User: The target is a carboxypeptidase regulatory-like domain-containing protein from Bremerella.

Target sequence: MNLTRNQWRQILPLLSILALTVGCGQTTYDGVGAVEGTITLDGHAYPNAMITFSPINGGRPSNGLTDEQGHYELVYIRTQKGAEVGQHSVKILTMPEKHNGPGMPSTAMPKEVLPIRYNRRSELKATVEEKANTIDFALESK

Starting nanobody, numbered sequentially along the chain: QVQLQESGGGLVQPGGSLRLSCAASGTSSNLYNTGWYRQAPGKERELVASIYIFDVTLYAESVEGRFTISRDNVKNTLYLQMNSLKPEDTAMYYCRDYMDGSWGQGTQVTVSS

Structure prediction before any mutation:
């Protein structure tokens, strides 16, 4: 008698019990495209960057924050992702490390690390299409 | 260029309250990364409170629990609710848009005992 024991897979017909749910979806806005991408500085992933897409014709800006891999995703309103379709002026700033939450840091004003051509005098532009957009920014510290 | 105009300052007794407003206008006037600063006579301008994208807020230790920063994106206005005011809160109060680097002209707050 061999030691081959039963290895029974349960052979039930897969009743695809489709849970009938389409949850109430998030509010969607016509003319909004999803936007994500990566920010680098001198070829290295750049975390803690605040990025804002502002429509050139007026309208609601969209914001993102880069993670440890330099990846961001824009938020349009509340939890809805994306930005309005069309051309945007783009500004990128570094979030101050010691300005998060309780335990307020020194009153000294932090200096922006990134060149002013990426923020106060931004030369950055992007076009958002009515689809998923991947838009990367390769910044230079010079 | 964003244009910033503060209002709501004045004379108040210790323990009183004031609400400052900062109205923004002009290009890029969305006040997403912005804050309040103050300057007392003979002192350097110091940070009071900041508000960033996703409503992340920061406060100076001297005002935490007494002041509340907020904004109204429809009105394009930044607020500072100041409660339990003390004489050491006496200063010229400025708003700043961090995206543009612009300052307002200031509004005076005087807390007189």
């Amino acid at each position: 008698m061999n030691l081959t024991r039963n290895q029974w897979r349960q052979i039930l017909p897969l009743l695809s019990i489709l849970a009938l749910t389409v949850g109430c979806g998030q509010t969607t806005y016509d003319g909004v495209g999803a936007v994500e991408g990566t920010i680098t500085l001198d070829g290295h992933a750049y975390p803690n960057a605040m990025i804002t897409f502002s429509p050139i014709n007026g309208g609601r800006p969209s914001n993102g924050l880069t993670d440890e891999q330099g990846h961001y995703e824009l938020v349009y309103i509340r939890t809805q992702k994306g930005a309005e379709v069309g051309q945007h002026s783009v500004k990128i700033l570094t979030m101050p490390e010691k300005h998060n939450g309780p335990g307020m840091p020194s009153t000294a004003m932090p200096k922006e690390v990134l060149p002013i051509r990426y923020n106060r005098r931004s030369e950055l532009k992007a076009t958002v299409e009515e689809k998923a957009n991947t838009i990367d920014f390769a910044l230079e510290s010079k | 260029q964003v244009q910033l105009q503060e209002s709501g300052g004045g004379l108040v007794q210790p323990g009183g309250s004031l609400r400052l407003s900062c109205a923004a206008s002009g290009t890029s006037s969305n006040l997403y990364n912005t804050g309040w600063y103050r300057q007392a006579p003979g002192k350097e301008r110091e940070l009071v409170a900041s508000i960033y994208i996703f409503d992340v807020t920061l406060y100076a230790e001297s005002v935490e629990g007494r002041f509340t920063i907020s904004r109204d994106n429809v009105k394009n206005t930044l607020y500072l609710q100041m409660n339990s005011l003390k004489p050491e809160d006496t200063a010229m109060y400025y708003c700043r848009d961090y995206m543009d680097g612009s300052w307002g002209q200031g509004t005076q707050v005087t807390v007189s005992s």

All structures and binding effects here are predictions from modelled interfaces, not measurements.

How does the binder mutant Y59M, R96I, M99E compare with the starting design: better, worse or tied?

Reply: Worse, by prediction. In the parent, CDR3 residue M99 rests against the target's T52, K91 and L93, R96 sits near the like-charged target R120, and Y59 grazes target M104. The mutant cannot be placed reliably on the target. Isoleucine removes a possible repulsion, but glutamate brings charge to a partly nonpolar patch, which may outweigh that. The starting design remains the parent.

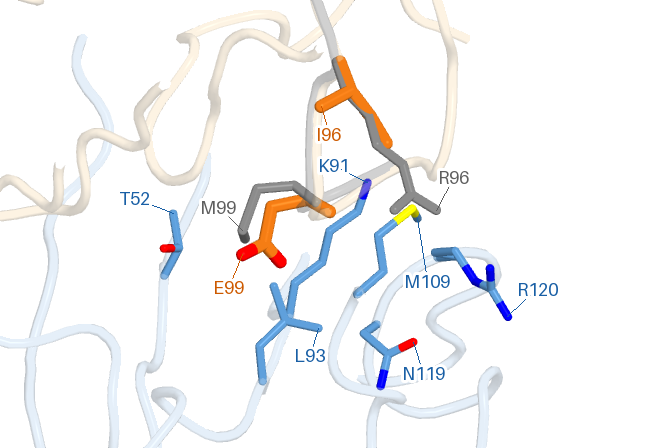
M99E and R96I are laid onto the parent's pose near target T52, K91, L93 and R120, with old side chains gray, new ones orange and target residues blue. Only one of the repeated predictions is pictured each time, with dashes for its possible hydrogen bonds; the text counts only contacts that most of the models share.

User: What do S28Y, L58I and M99E do to the strength of the complex?

Reply: They are predicted to weaken it, so the parent stays. Binder S28 has no stable contact to lose, while L58 lies against target K98. Again no dependable binding mode emerges. M99E is common to both mutants so far, which suggests that glutamate is a poor substitute for methionine despite the nearby target K91, though neither mutant isolates it.

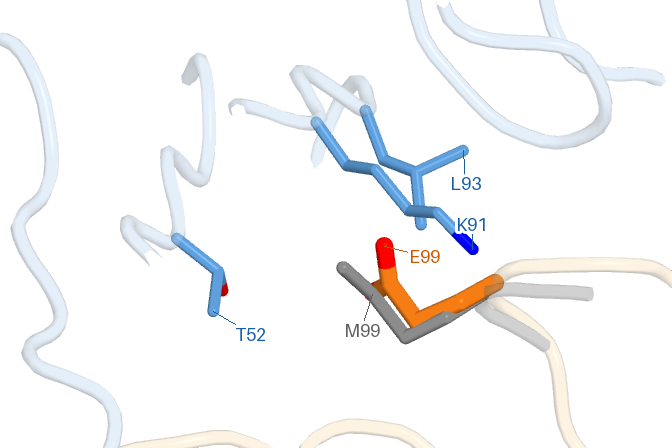
M99E is laid onto the parent's pose beside target T52, K91 and L93.

User: Could Y52L, Y59F and Y98K cost the binder some of its grip?

Reply: Yes, the predicted grip loosens, and the parent is kept. Binder Y52 in CDR2 lies against target M50 and P96, whereas Y59 only brushes target M104, and Y98 target L93 and R120. The mutant's placement is uncertain. Leucine lacks a flat ring to lay against methionine and proline, and lysine adds positive charge near R120, so either could contribute.

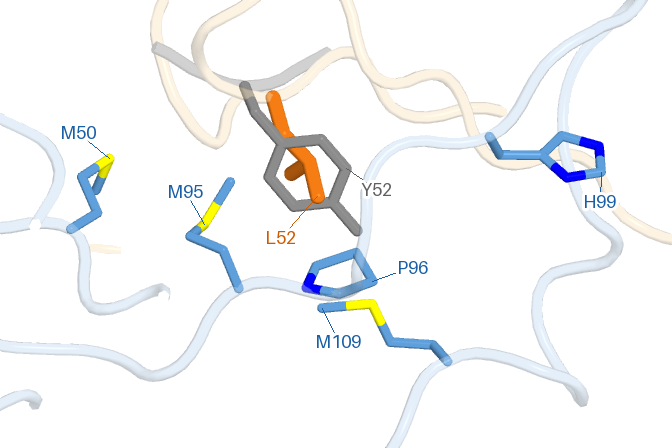
Y52L is shown with target M50, M95 and P96.

User: Is L58I on its own predicted to bind more strongly?

Reply: Yes, it appears to bind more strongly, and it becomes the parent. Isoleucine keeps leucine's contact with target K98 and adds target P96, although binder W103 loses touch with target M109. Branching closer to the backbone may fit the proline better in this setting. The result also points to the other substitutions in the S28Y, L58I, M99E mutant as its likelier problem.

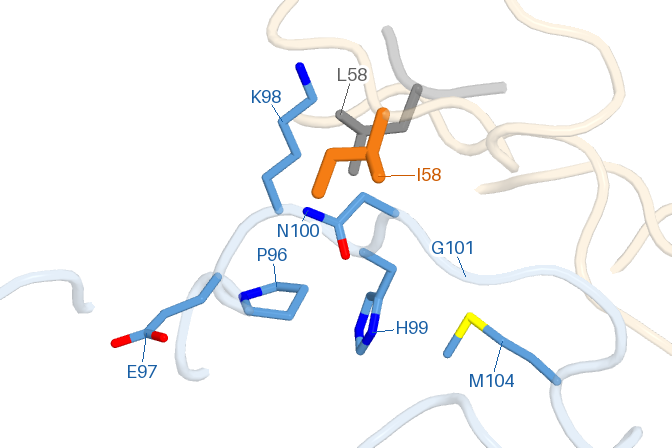
L58I is shown beside the target loop containing P96 and K98.

User: Is the N30Y, Y52W, V56I mutant better, worse or tied?

Reply: Better in the predictions, and all three are carried forward. In CDR1, N30 only skims target P61, while Y30 lies against both R60 and P61. W52 meets the same target M50, M95 and P96 as tyrosine does, and I56 keeps valine's contact with M95. The binder also shifts, gaining a backbone hydrogen bond between its L47 and target T107. A ring suits the flat surfaces of arginine and proline, so Y30 is a plausible contributor, but the effects cannot be separated.

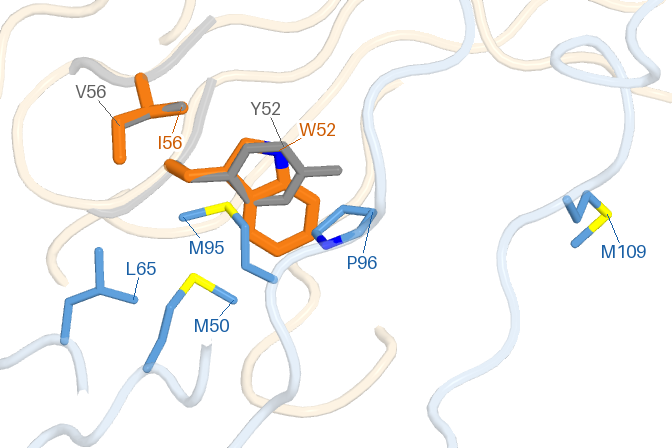
Y52W and V56I are shown with target M50, M95 and P96.

User: How do I53Y and F54H affect the strength of the complex?

Reply: Nothing notable is predicted, so neither is kept. Binder Y53 retains isoleucine's contacts with target M50 and N63 and reaches L65 and M95. Binder F54 covers target N63, G64, L65 and V75, but H54 holds only L65.

The pose moves too. The L47 hydrogen bond gives way to one between the backbones of binder Y59 and target M104. Binder Y32 and I58 gain packing, while W52 and I56 lose some. The gains and losses may simply cancel.

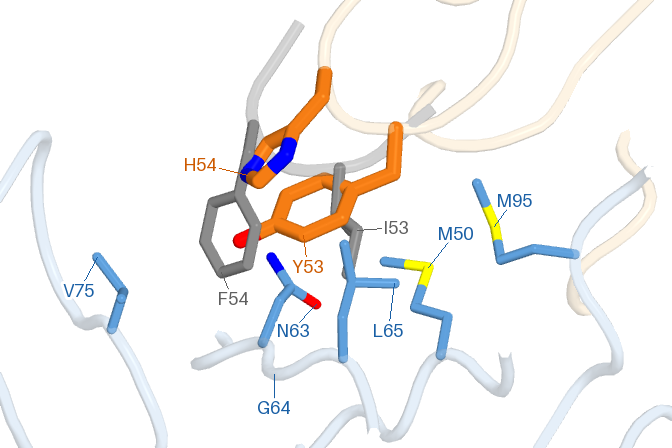
I53Y and F54H are shown with target M50, N63, G64, L65, V75 and M95.

User: Might Y32R, W52P and G101A loosen the binder's hold?

Reply: Yes, the predicted hold is far looser, and the parent stands. In the parent, Y32 touches target P61 and N63, W52 covers target M50, M95 and P96, and G101 grazes target R120. The mutant has no trustworthy pose. Proline removes a large ring and may distort CDR2, while arginine brings positive charge toward target R60. Both are possible causes.

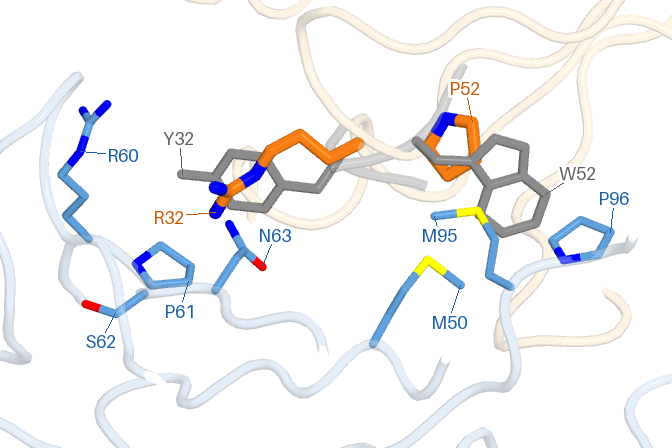
W52P and Y32R are laid onto the parent's pose near target M50, R60, P61, N63, M95 and P96.

User: Is the F54L, Y98F, G101Q mutant expected to bind more strongly?

Reply: No, it is expected to bind far more weakly and is set aside. Binder L54 just brushes target L65, giving up phenylalanine's spread across N63, G64, L65 and V75. In CDR3, F98 settles against target M109, Q101 hydrogen-bonds to target R120, and R96 no longer sits close to that arginine. However, binder M99 trades target T52 for L93 and loses its backbone hydrogen bond to K91. The attractive new contacts evidently do not cover the losses.

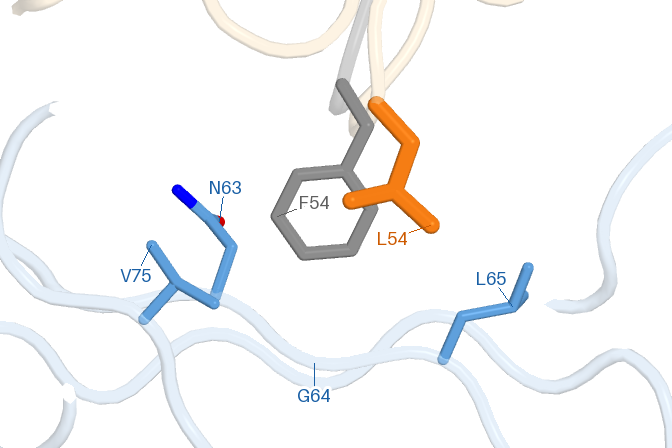
F54L is shown with target N63, G64, L65 and V75.

User: And F54L alone: better, worse or tied?

Reply: Far worse, as modelled, so F54 stays. Leucine again only grazes target L65. Binder D100 gains a backbone hydrogen bond to target R120 and the like-charge pairing of R96 disappears, yet neither rescues it. F54L is therefore sufficient for a large predicted loss.

Target G64 has no side chain, so this patch probably favors a flat ring over a branched group. Histidine is also flat, but its tie comes with I53Y and a shifted pose, so it is not shown to be equivalent.

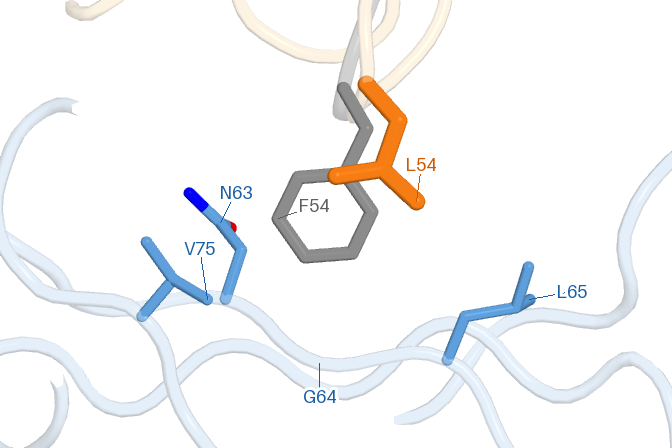
F54L is shown on its own beside target N63, G64, L65 and V75.

User: What does N33W do to the complex?

Reply: It weakens it greatly in the prediction, and N33 is retained. This small CDR1 side chain sits against target M50, and with tryptophan there the binder finds no convincing placement. Tryptophan often pairs well with methionine, so the likely problem is lack of room.

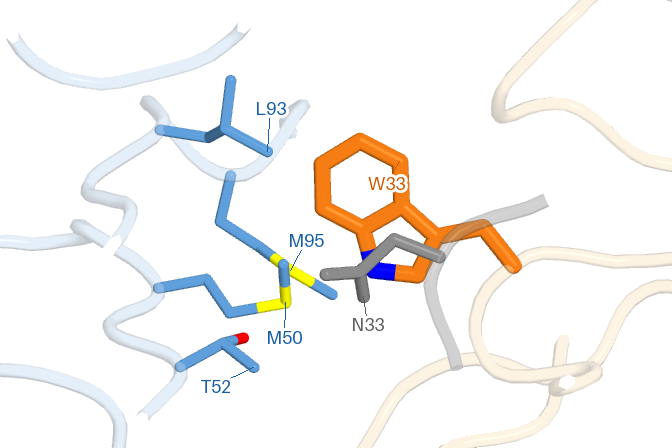
N33W is shown with target M50, T52, L93 and M95.

User: Could Y30N and M99L cost the binder some grip?

Reply: Yes, much of its predicted grip, so both are dropped. Binder N30 makes no lasting contact where tyrosine covers target R60 and P61. L99 touches target K91 and L93 but lacks M99's contact with T52 and its backbone hydrogen bond to K91. Binder Y32 and F54 also leave target N63, and F54 leaves L65. Both the ring at 30 and the flexible methionine may matter, but this pair cannot tell us which matters more.

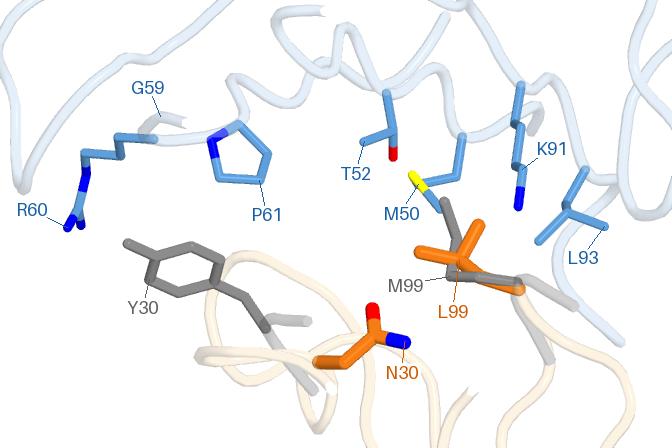
M99L and Y30N are shown with target T52, R60, P61, K91 and L93.

User: Is Y32G predicted to bind more strongly?

Reply: No, it appears comparable, and the parent is unchanged. Glycine gives up tyrosine's contacts with target P61 and N63, and binder F54 loses target L65. The contacts do not explain the tie, but it suggests that the ring at 32 contributes little overall.

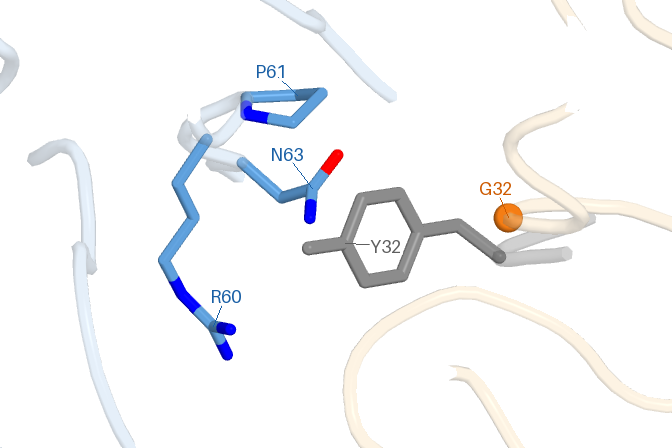
Y32G is shown with target R60, P61 and N63.

User: W52Y and I58L restore two starting residues. Better, worse or tied?

Reply: Predicted better, making this the new parent. Binder Y52 meets target M50, M95 and P96 just as tryptophan does. L58 keeps target P96 and adds M104, while the backbone hydrogen bond from binder L47 to target T107 is lost.

Since L58I helps in the starting design, either the preference at 58 depends on its neighbors or W52Y outweighs a cost there. An earlier gain does not make a substitution best in every setting.

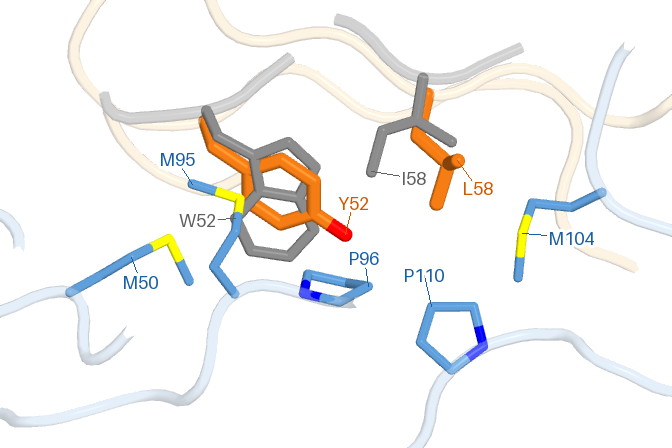
W52Y and I58L are shown with target M50, M95, P96 and M104.

User: What do Y32V and I53A do to the strength of the complex?

Reply: They are predicted to strengthen it, and both join the parent. Binder V32 keeps target P61 but releases N63, while A53 keeps target M50 and N63 but releases L65. Around them, binder Y30 gains target G59 and F54 gains M50, which N33 and Y52 no longer touch. Trimming these two side chains may let the neighboring rings settle more closely, though neither substitution is tested alone.

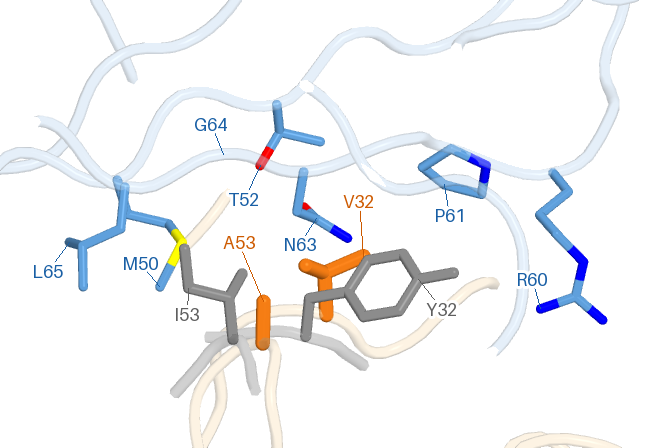
I53A and Y32V are shown with target M50, P61, N63 and L65.

User: Could S50W and Y52K loosen the grip?

Reply: Yes, the predicted grip is far weaker, so the parent stays. Binder S50 has no consistent target contact, and Y52 rests on target M95 and P96. The mutant yields no reliable complex. Lysine puts charge against a nonpolar surface, and tryptophan may crowd the adjacent space. Every mutant without an aromatic residue at 52 fares worse, although each carries other substitutions.

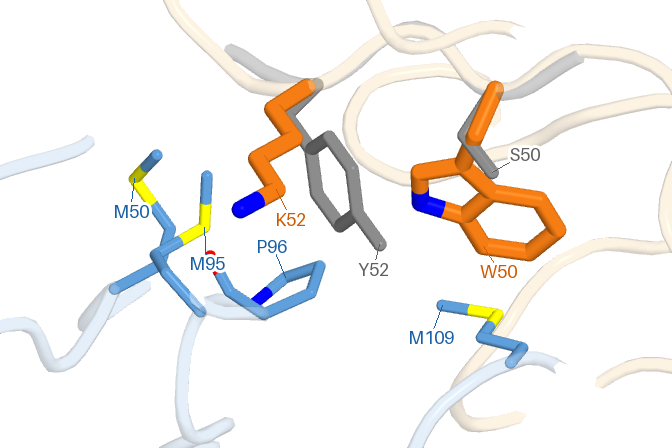
Y52K and S50W are laid onto the parent's pose near target M50, M95, P96 and M109.

User: Which design is best overall, and what does this target want from a binder?

Reply: The best carries N30Y, Y32V, I53A and V56I. It is predicted to bind far better than the start, with a confidently modelled interface.

Final sequence: QVQLQESGGGLVQPGGSLRLSCAASGTSSYLVNTGWYRQAPGKERELVASIYAFDITLYAESVEGRFTISRDNVKNTLYLQMNSLKPEDTAMYYCRDYMDGSWGQGTQVTVSS

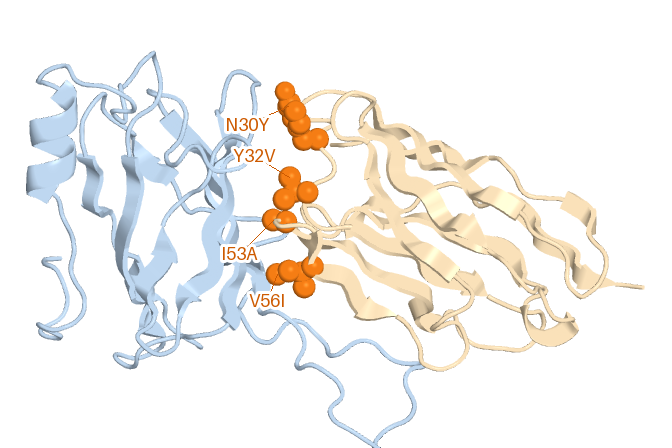
The final complex is shown with the target pale blue, the binder pale orange and the side chains that differ from the start as orange spheres.

The predictions favor flat rings on the target's exposed backbone and nonpolar patches. The clearest case is binder F54, over target M50, N63, G64 and V75. With less direct support, they favor Y30 against target G59, R60 and P61, and Y52 against M95 and P96.

Between the rings, they favor modest side chains: V32, A53, and N33, which now touches target L93. Aliphatic I56 and L58 cover target M95 and P96, and M99 lies against T52 and K91, with a backbone hydrogen bond to the latter. Framework Y37 and A60 add contacts with target M109 and S106. Binder R96 remains near target R120, and no mutant shows that relieving this pairing helps.

The substitutions most clearly disfavored are leucine at 54 and tryptophan at 33. On the weaker evidence of combined substitutions, the predictions also argue against losing the ring at 30 or 52 and against replacing M99 with glutamate or leucine.